# Changes to a minibinder against an Mth938-like domain-containing protein

The target is an Mth938-like domain-containing protein from Betaproteobacteria.

Target sequence: MKFQREASSEFAITGYTAESVSVAGVEHRQSLLVSHQSVAAPWPVASFAEITASTVAAAIQVQPEIVIIGTGKKLRFPPPDALRPLRDASIGFEVMDTAAACRTYNVLLGEGRQVAALLLIE

Starting binder sequence: SNKSEREFIKKVILTAIDINKKVFNISDKEEMEKKVDELIKEKGLSEEDAKDVLLFLKRYWDHYIAQ

Every structure and binding outcome here is a prediction, with no laboratory measurement behind it.

## Helix 3, helix 1 and the adjoining loops

Variant 1 changes binder Phe56 to Leu and Tyr64 to Lys, both in helix 3. Computed binding stays about level. Leu56 only grazes target Glu94, where the phenylalanine packed, and Lys64 keeps target Pro80 but gives up Phe77 and Leu83. Binder His63 and Gln67 gain contacts around target Pro80, which may offset the losses. The starting design remains the running best.

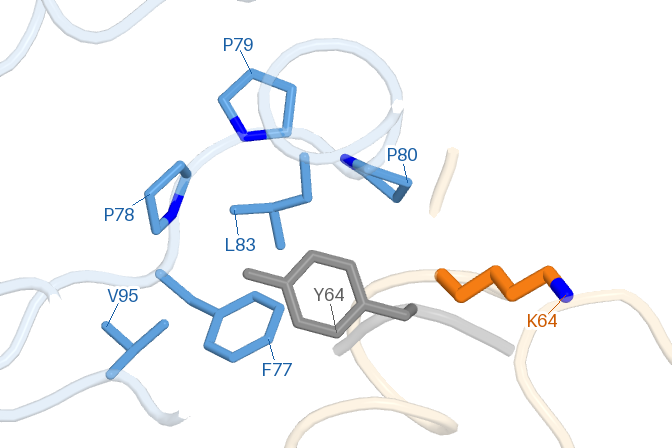
Binder Tyr64 to Lys near target Phe77, Pro80 and Leu83, with the old side chain gray, the new one orange and target residues blue. Here and below, any dashes link polar atoms that lie close in one sampled model; a bond that most other predictions lack is treated as absent in the text.

Variant 2 changes Glu5 to Pro and Asn20 to Tyr in binder helix 1, and computed binding goes down sharply. Tyr20 packs against target Phe93 and Glu94 and hydrogen-bonds to the latter, whereas the asparagine hardly reached Phe93. Pro5, however, loses the packing and salt bridge with target Arg103. That loss is a plausible cause, though the two changes are not separated.

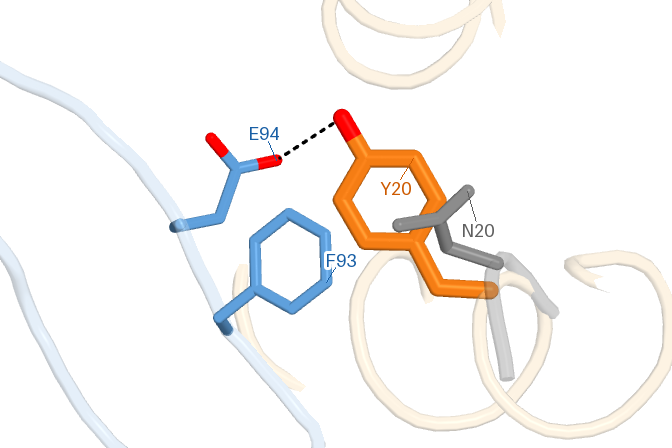
Binder Asn20 to Tyr beside target Phe93 and Glu94.

Variant 3 changes the binder's terminal Gln67 to Glu. Computed binding hardly moves, and the change is not kept. The glutamine only brushed target Pro80 and the glutamate finds no lasting partner, so little seems to depend on this residue.

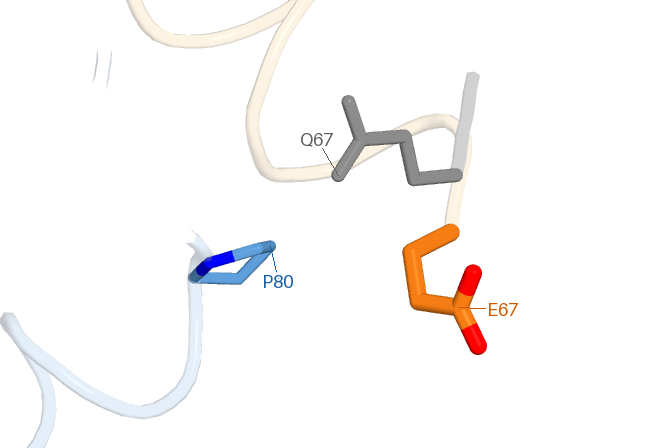
Binder Gln67 to Glu, with target Pro80.

In variant 4, binder Ala16 to Pro sends computed binding far down. The alanine lies at the fringe of target Glu94; with proline, the binder has no reliably predicted placement. Proline lacks the backbone hydrogen that a helix uses for bonding, so distortion of helix 1 is a likelier cause than the loss of so light a contact.

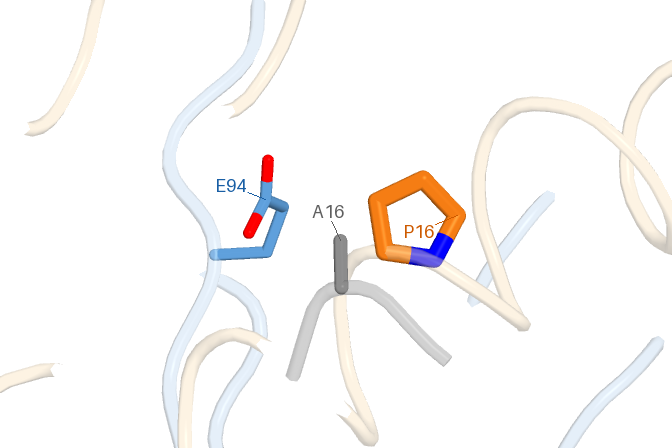
Binder Ala16 to Pro near target Glu94.

Variant 5 combines Asn25 to His, in the binder loop after helix 1, with Phe56 to Leu. Computed binding goes up. His25 skims target Arg87, as the asparagine did, and also Ser90, while Leu56 again eases off target Glu94. Elsewhere, binder Leu14 gains packing and Asp18 a salt bridge with target Arg113, and binder Phe24 reaches target Ile91. The benefit may lie in these indirect gains, but neither change can claim it alone. Both enter the new running best.

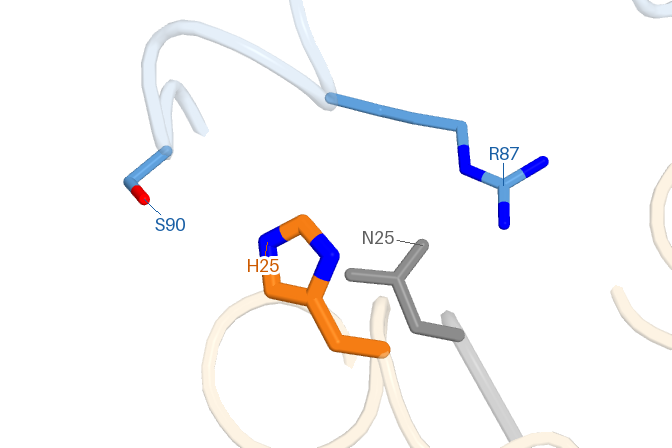
Binder Asn25 to His beside target Arg87 and Ser90.

## Helix 1 along the target helix around Arg103

Variant 6 changes binder Glu5 to Asp and Leu56 to Met, and computed binding goes down. Asp5 holds the salt bridge to target Arg103 but, being one carbon shorter, no longer packs against it. Met56 restores packing with target Glu94, while binder Phe24 loses target Ile91. Charge alone may be insufficient at position 5, although the methionine could also be responsible.

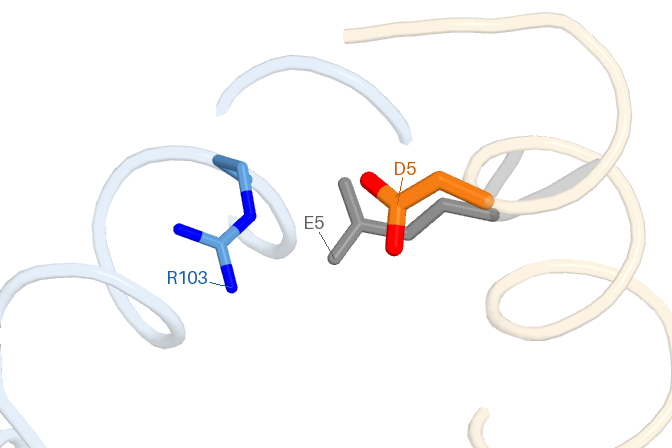
Binder Glu5 to Asp, with target Arg103.

Variant 7 changes binder Ile9 to Tyr. The result is a steep fall in computed binding. Isoleucine nestles against target Thr104, Val107 and Leu108, whereas the tyrosine variant yields no dependable complex. A long ring with a polar tip is probably too large for this mostly nonpolar space between helices.

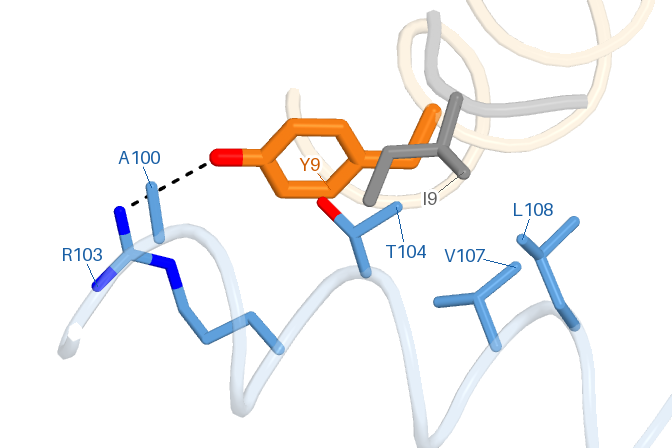
Binder Ile9 to Tyr among target Thr104, Val107 and Leu108.

With binder Glu5 to Tyr alone, variant 8 moves computed binding down. The ring lies against target Arg103 and adds Val107, but the salt bridge to Arg103 is gone. This isolated change suggests that pairing with the arginine's charge is worth more than the extra packing.

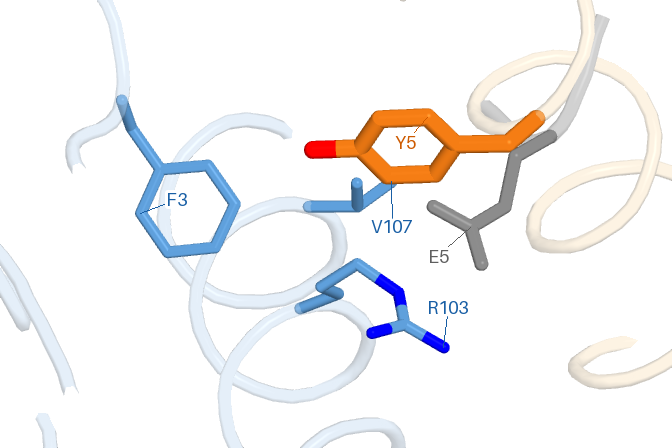
Binder Glu5 to Tyr near target Phe3, Arg103 and Val107.

Variant 9 changes binder Glu5 to Trp and Ile17 to Pro. Computed binding drops a long way, and the bound arrangement is too uncertain to read new contacts from. Tryptophan removes the charge that faced target Arg103. Proline replaces a side chain that covered target Ile66, Gly92, Phe93 and Glu94, and may also bend helix 1. Either could contribute.

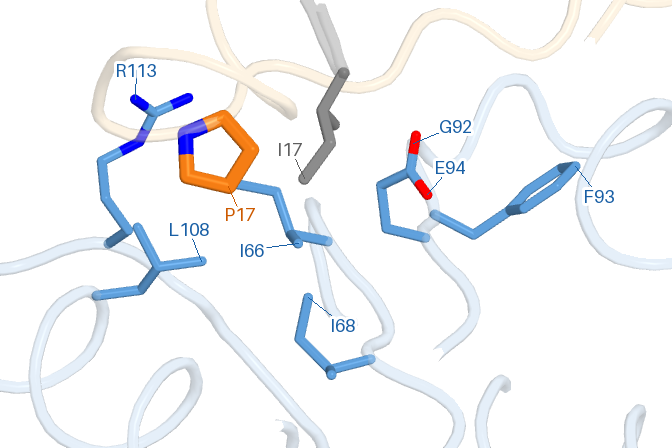
Binder Ile17 to Pro, with the variant laid onto the earlier design's pose, near target Ile66, Gly92, Phe93 and Glu94.

Variant 10 pairs Glu5 to Phe with Lys10 to Arg in the binder, and computed binding goes down heavily. Like tyrosine, Phe5 contacts target Arg103 and Val107 without a salt bridge. Arg10 preserves the lysine's packing and salt bridge with target Glu111 but leaves Val107. The missing charge at position 5 probably matters again; the share due to Arg10 is unknown.

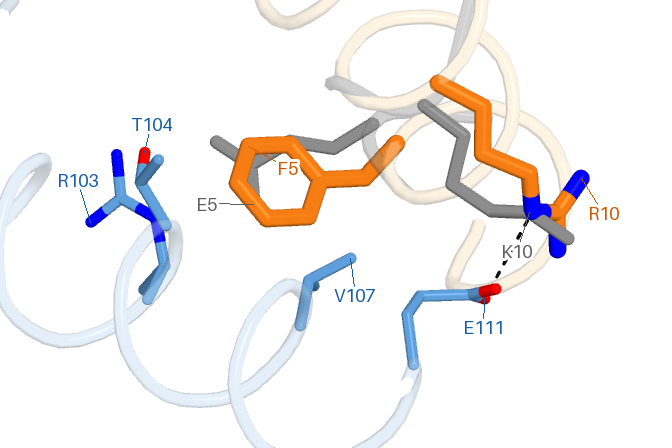
Binder Lys10 to Arg and Glu5 to Phe, with target Arg103, Val107 and Glu111.

Variant 11 changes binder Glu5 to Asp and Ile17 to Met. Computed binding falls far below the running best, with no trustworthy placement on the target. Asp5 accompanied a smaller drop in variant 6, which casts suspicion on Met17 without isolating it. A long, flexible chain may fit the target strands at Ile66 and Gly92 less well than branched isoleucine.

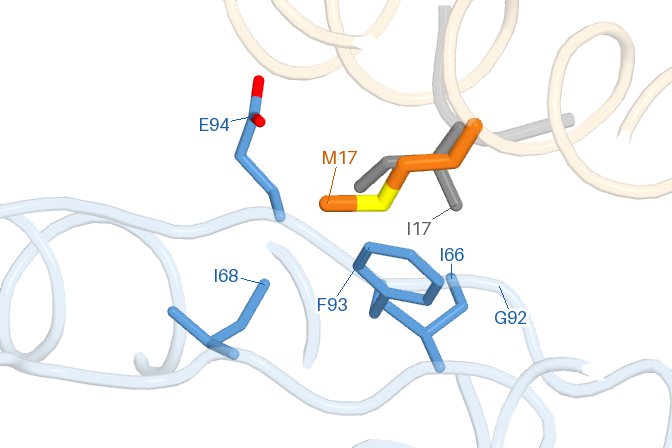
Binder Ile17 to Met near target Ile66, Gly92, Phe93 and Glu94.

In variant 12, binder Ile9 to Val leaves computed binding essentially unchanged. Valine still reaches target Thr104, Val107 and Leu108, although binder Lys10 slips off target Val107 and binder Phe24 off target Ile91. The site appears to accept a smaller branched side chain much more readily than tyrosine. The running best keeps Ile9.

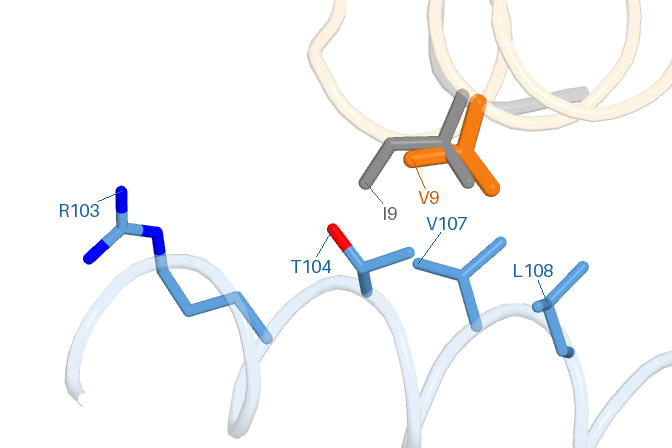
Binder Ile9 to Val beside target Thr104, Val107 and Leu108.

## Helix 1 from target Val107 and Arg113 to Phe93

Variant 13 changes binder Leu14 to Phe and Arg59 to Ala. Computed binding goes down by a wide margin. Phe14 meets target Leu108 and Arg113 just as leucine did. In helix 3, Ala59 loses both the arginine's packing against target Phe77 and its salt bridge to Glu94. That is the more visible cost, though a poor fit of the bulkier Phe14 cannot be excluded.

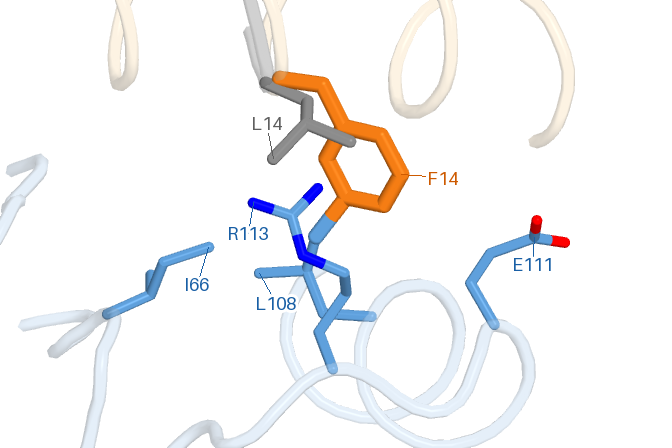
Binder Leu14 to Phe near target Leu108 and Arg113.

Variant 14 changes binder Asn20 to Gln, and computed binding goes up. The asparagine has no persistent target contact in the running best, while glutamine hydrogen-bonds to the backbone of target Phe93. One extra carbon apparently brings the amide within reach of this strand. Binder Tyr64 also trades target Phe77 for Phe93. Gln20 joins His25 and Leu56 in the running best.

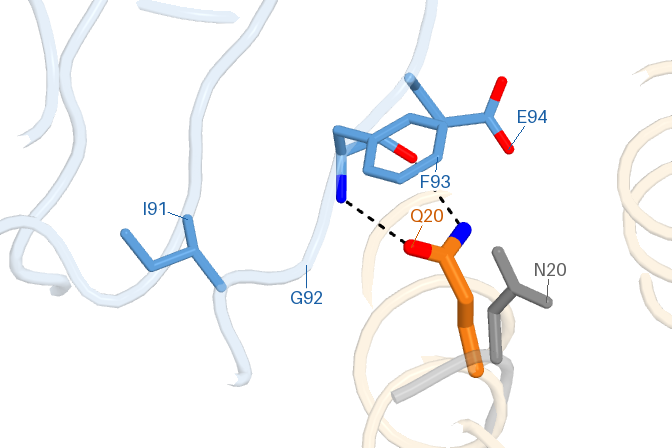
Binder Asn20 to Gln beside target Gly92, Phe93 and Glu94.

Variant 15 changes binder Leu14 to Asn and Ile26 to His, bringing computed binding down. Asn14 exchanges packing against target Leu108 and Arg113 for hydrogen bonds to Glu111 and Arg113, and binder Lys10 loses its salt bridge to target Glu111. Loop position 26 stays off the target with either residue. Despite some new contacts elsewhere along helix 1, polar bonds seem a poor substitute for leucine's nonpolar cover, though His26 could act through the binder's own fold.

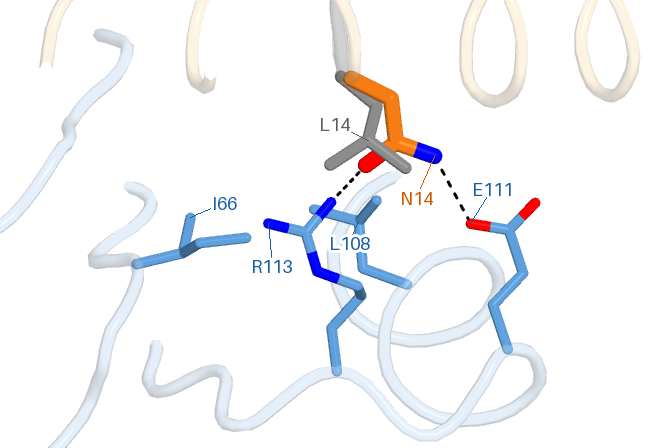
Binder Leu14 to Asn, with target Leu108, Glu111 and Arg113.

Variant 16 changes binder Ile9 to Val and Lys10 to Pro. A large drop in computed binding follows. Pro10 touches target Val107 but loses Glu111, and Val9 comes away from the target. Binder Glu7 takes over target Arg103 from binder Glu5, which ends up near the like charge of target Asp97. Since Val9 alone was tolerated, proline probably drives this rearrangement by disturbing helix 1.

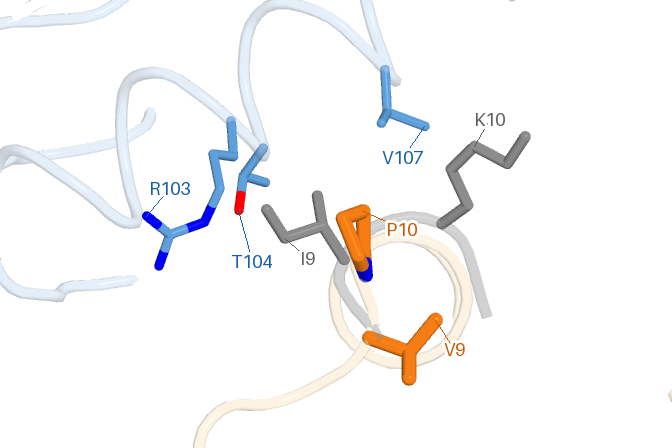
Binder Lys10 to Pro and Ile9 to Val, with the old binder laid onto the new pose, near target Arg103, Thr104 and Val107.

## The loop facing target Arg87 and the surrounding helices

Variant 17 changes binder Phe24 to Met and His63 to Arg. Computed binding goes up. Phe24 spread across target Arg87 and Ser90 through Phe93; Met24 packs only against Ser90, but its backbone hydrogen-bonds to Arg87. Arg63 rests on target Phe77, as histidine did. Binder Gln20 gains packing with target Gly92, and binder Tyr64 a hydrogen bond to the backbone of target Pro78. The new bonds may outweigh the lost packing, but the credit cannot be divided. Both changes pass into the running best.

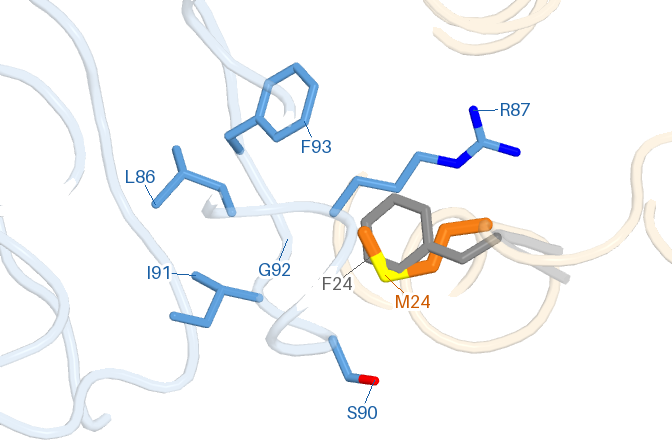
Binder Phe24 to Met near target Arg87, Ser90 and Phe93.

Variant 18 changes binder Asp18 to Glu and Ile40 to Val, and computed binding holds about steady. Glu18 retains the salt bridge to target Arg113 and avoids the aspartate's close approach to negatively charged target Glu65. Binder Lys21 gains a hydrogen bond to that glutamate's backbone, and position 40 stays clear of the target. The contacts look more favorable and do not explain the flat result. Neither change is kept.

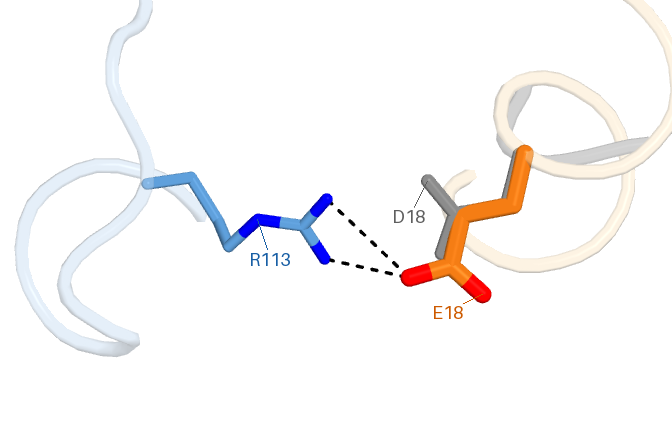
Binder Asp18 to Glu beside target Arg113.

Variant 19 changes only binder Ile40 to Val, with no appreciable shift in computed binding. Neither side chain at this helix 2 position engages the target, consistent with the neutral result. The running best keeps Ile40.

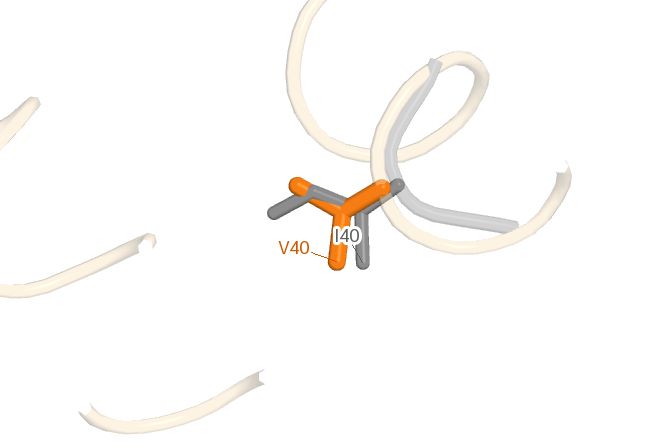
Binder Ile40 to Val, with no target residue close enough to be drawn.

## The whole interface

The overall best is variant 17, carrying Asn20 to Gln, Phe24 to Met, Asn25 to His, Phe56 to Leu and His63 to Arg. Its computed binding is far above that of the starting design, and its interface is predicted with confidence.

Final binder sequence: SNKSEREFIKKVILTAIDIQKKVMHISDKEEMEKKVDELIKEKGLSEEDAKDVLLLLKRYWDRYIAQ

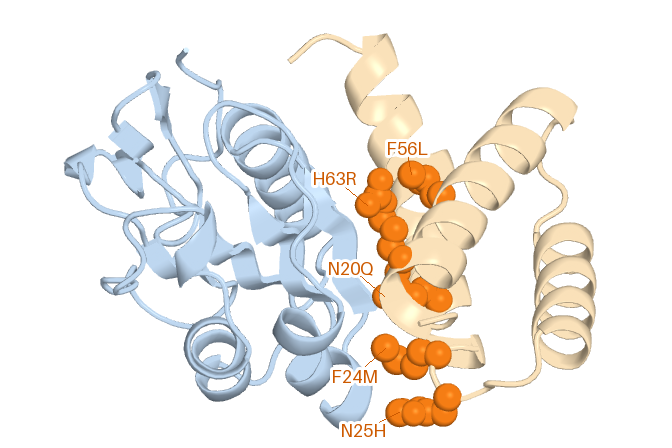
The final complex, with the target pale blue, the binder pale orange and side chains that differ from the start as orange spheres.

The predictions favor a binder whose helix 1 presents aliphatic side chains flanked by complementary charges. Isoleucine or valine suits position 9 against target Thr104 and Val107, leucine suits position 14 against target Leu108, and isoleucine suits position 17 against target Ile66 and Gly92. Around them, binder Glu5, Lys10 and an acidic residue at 18 pair with target Arg103, Glu111 and Arg113, respectively.

They also favor glutamine at binder position 20, reaching the backbone of target Phe93, the only gain traced to a single change. Binder Met24 and His25 meet the target around Arg87 and Ser90, though each arrived with a second change. In helix 3, the favored design sets Arg59 and Arg63 against target Phe77, with the former also pairing with target Glu94, while aromatic binder Tyr60 and Tyr64 together cover target Phe93, Pro80 and Leu83.

The predictions argue against proline in helix 1, a large ring at position 9 and trading away the charge of binder Glu5. Less certainly, because the evidence comes from paired changes, they disfavor shortening Glu5, replacing Leu14 or Ile17, and stripping the side chain from Arg59.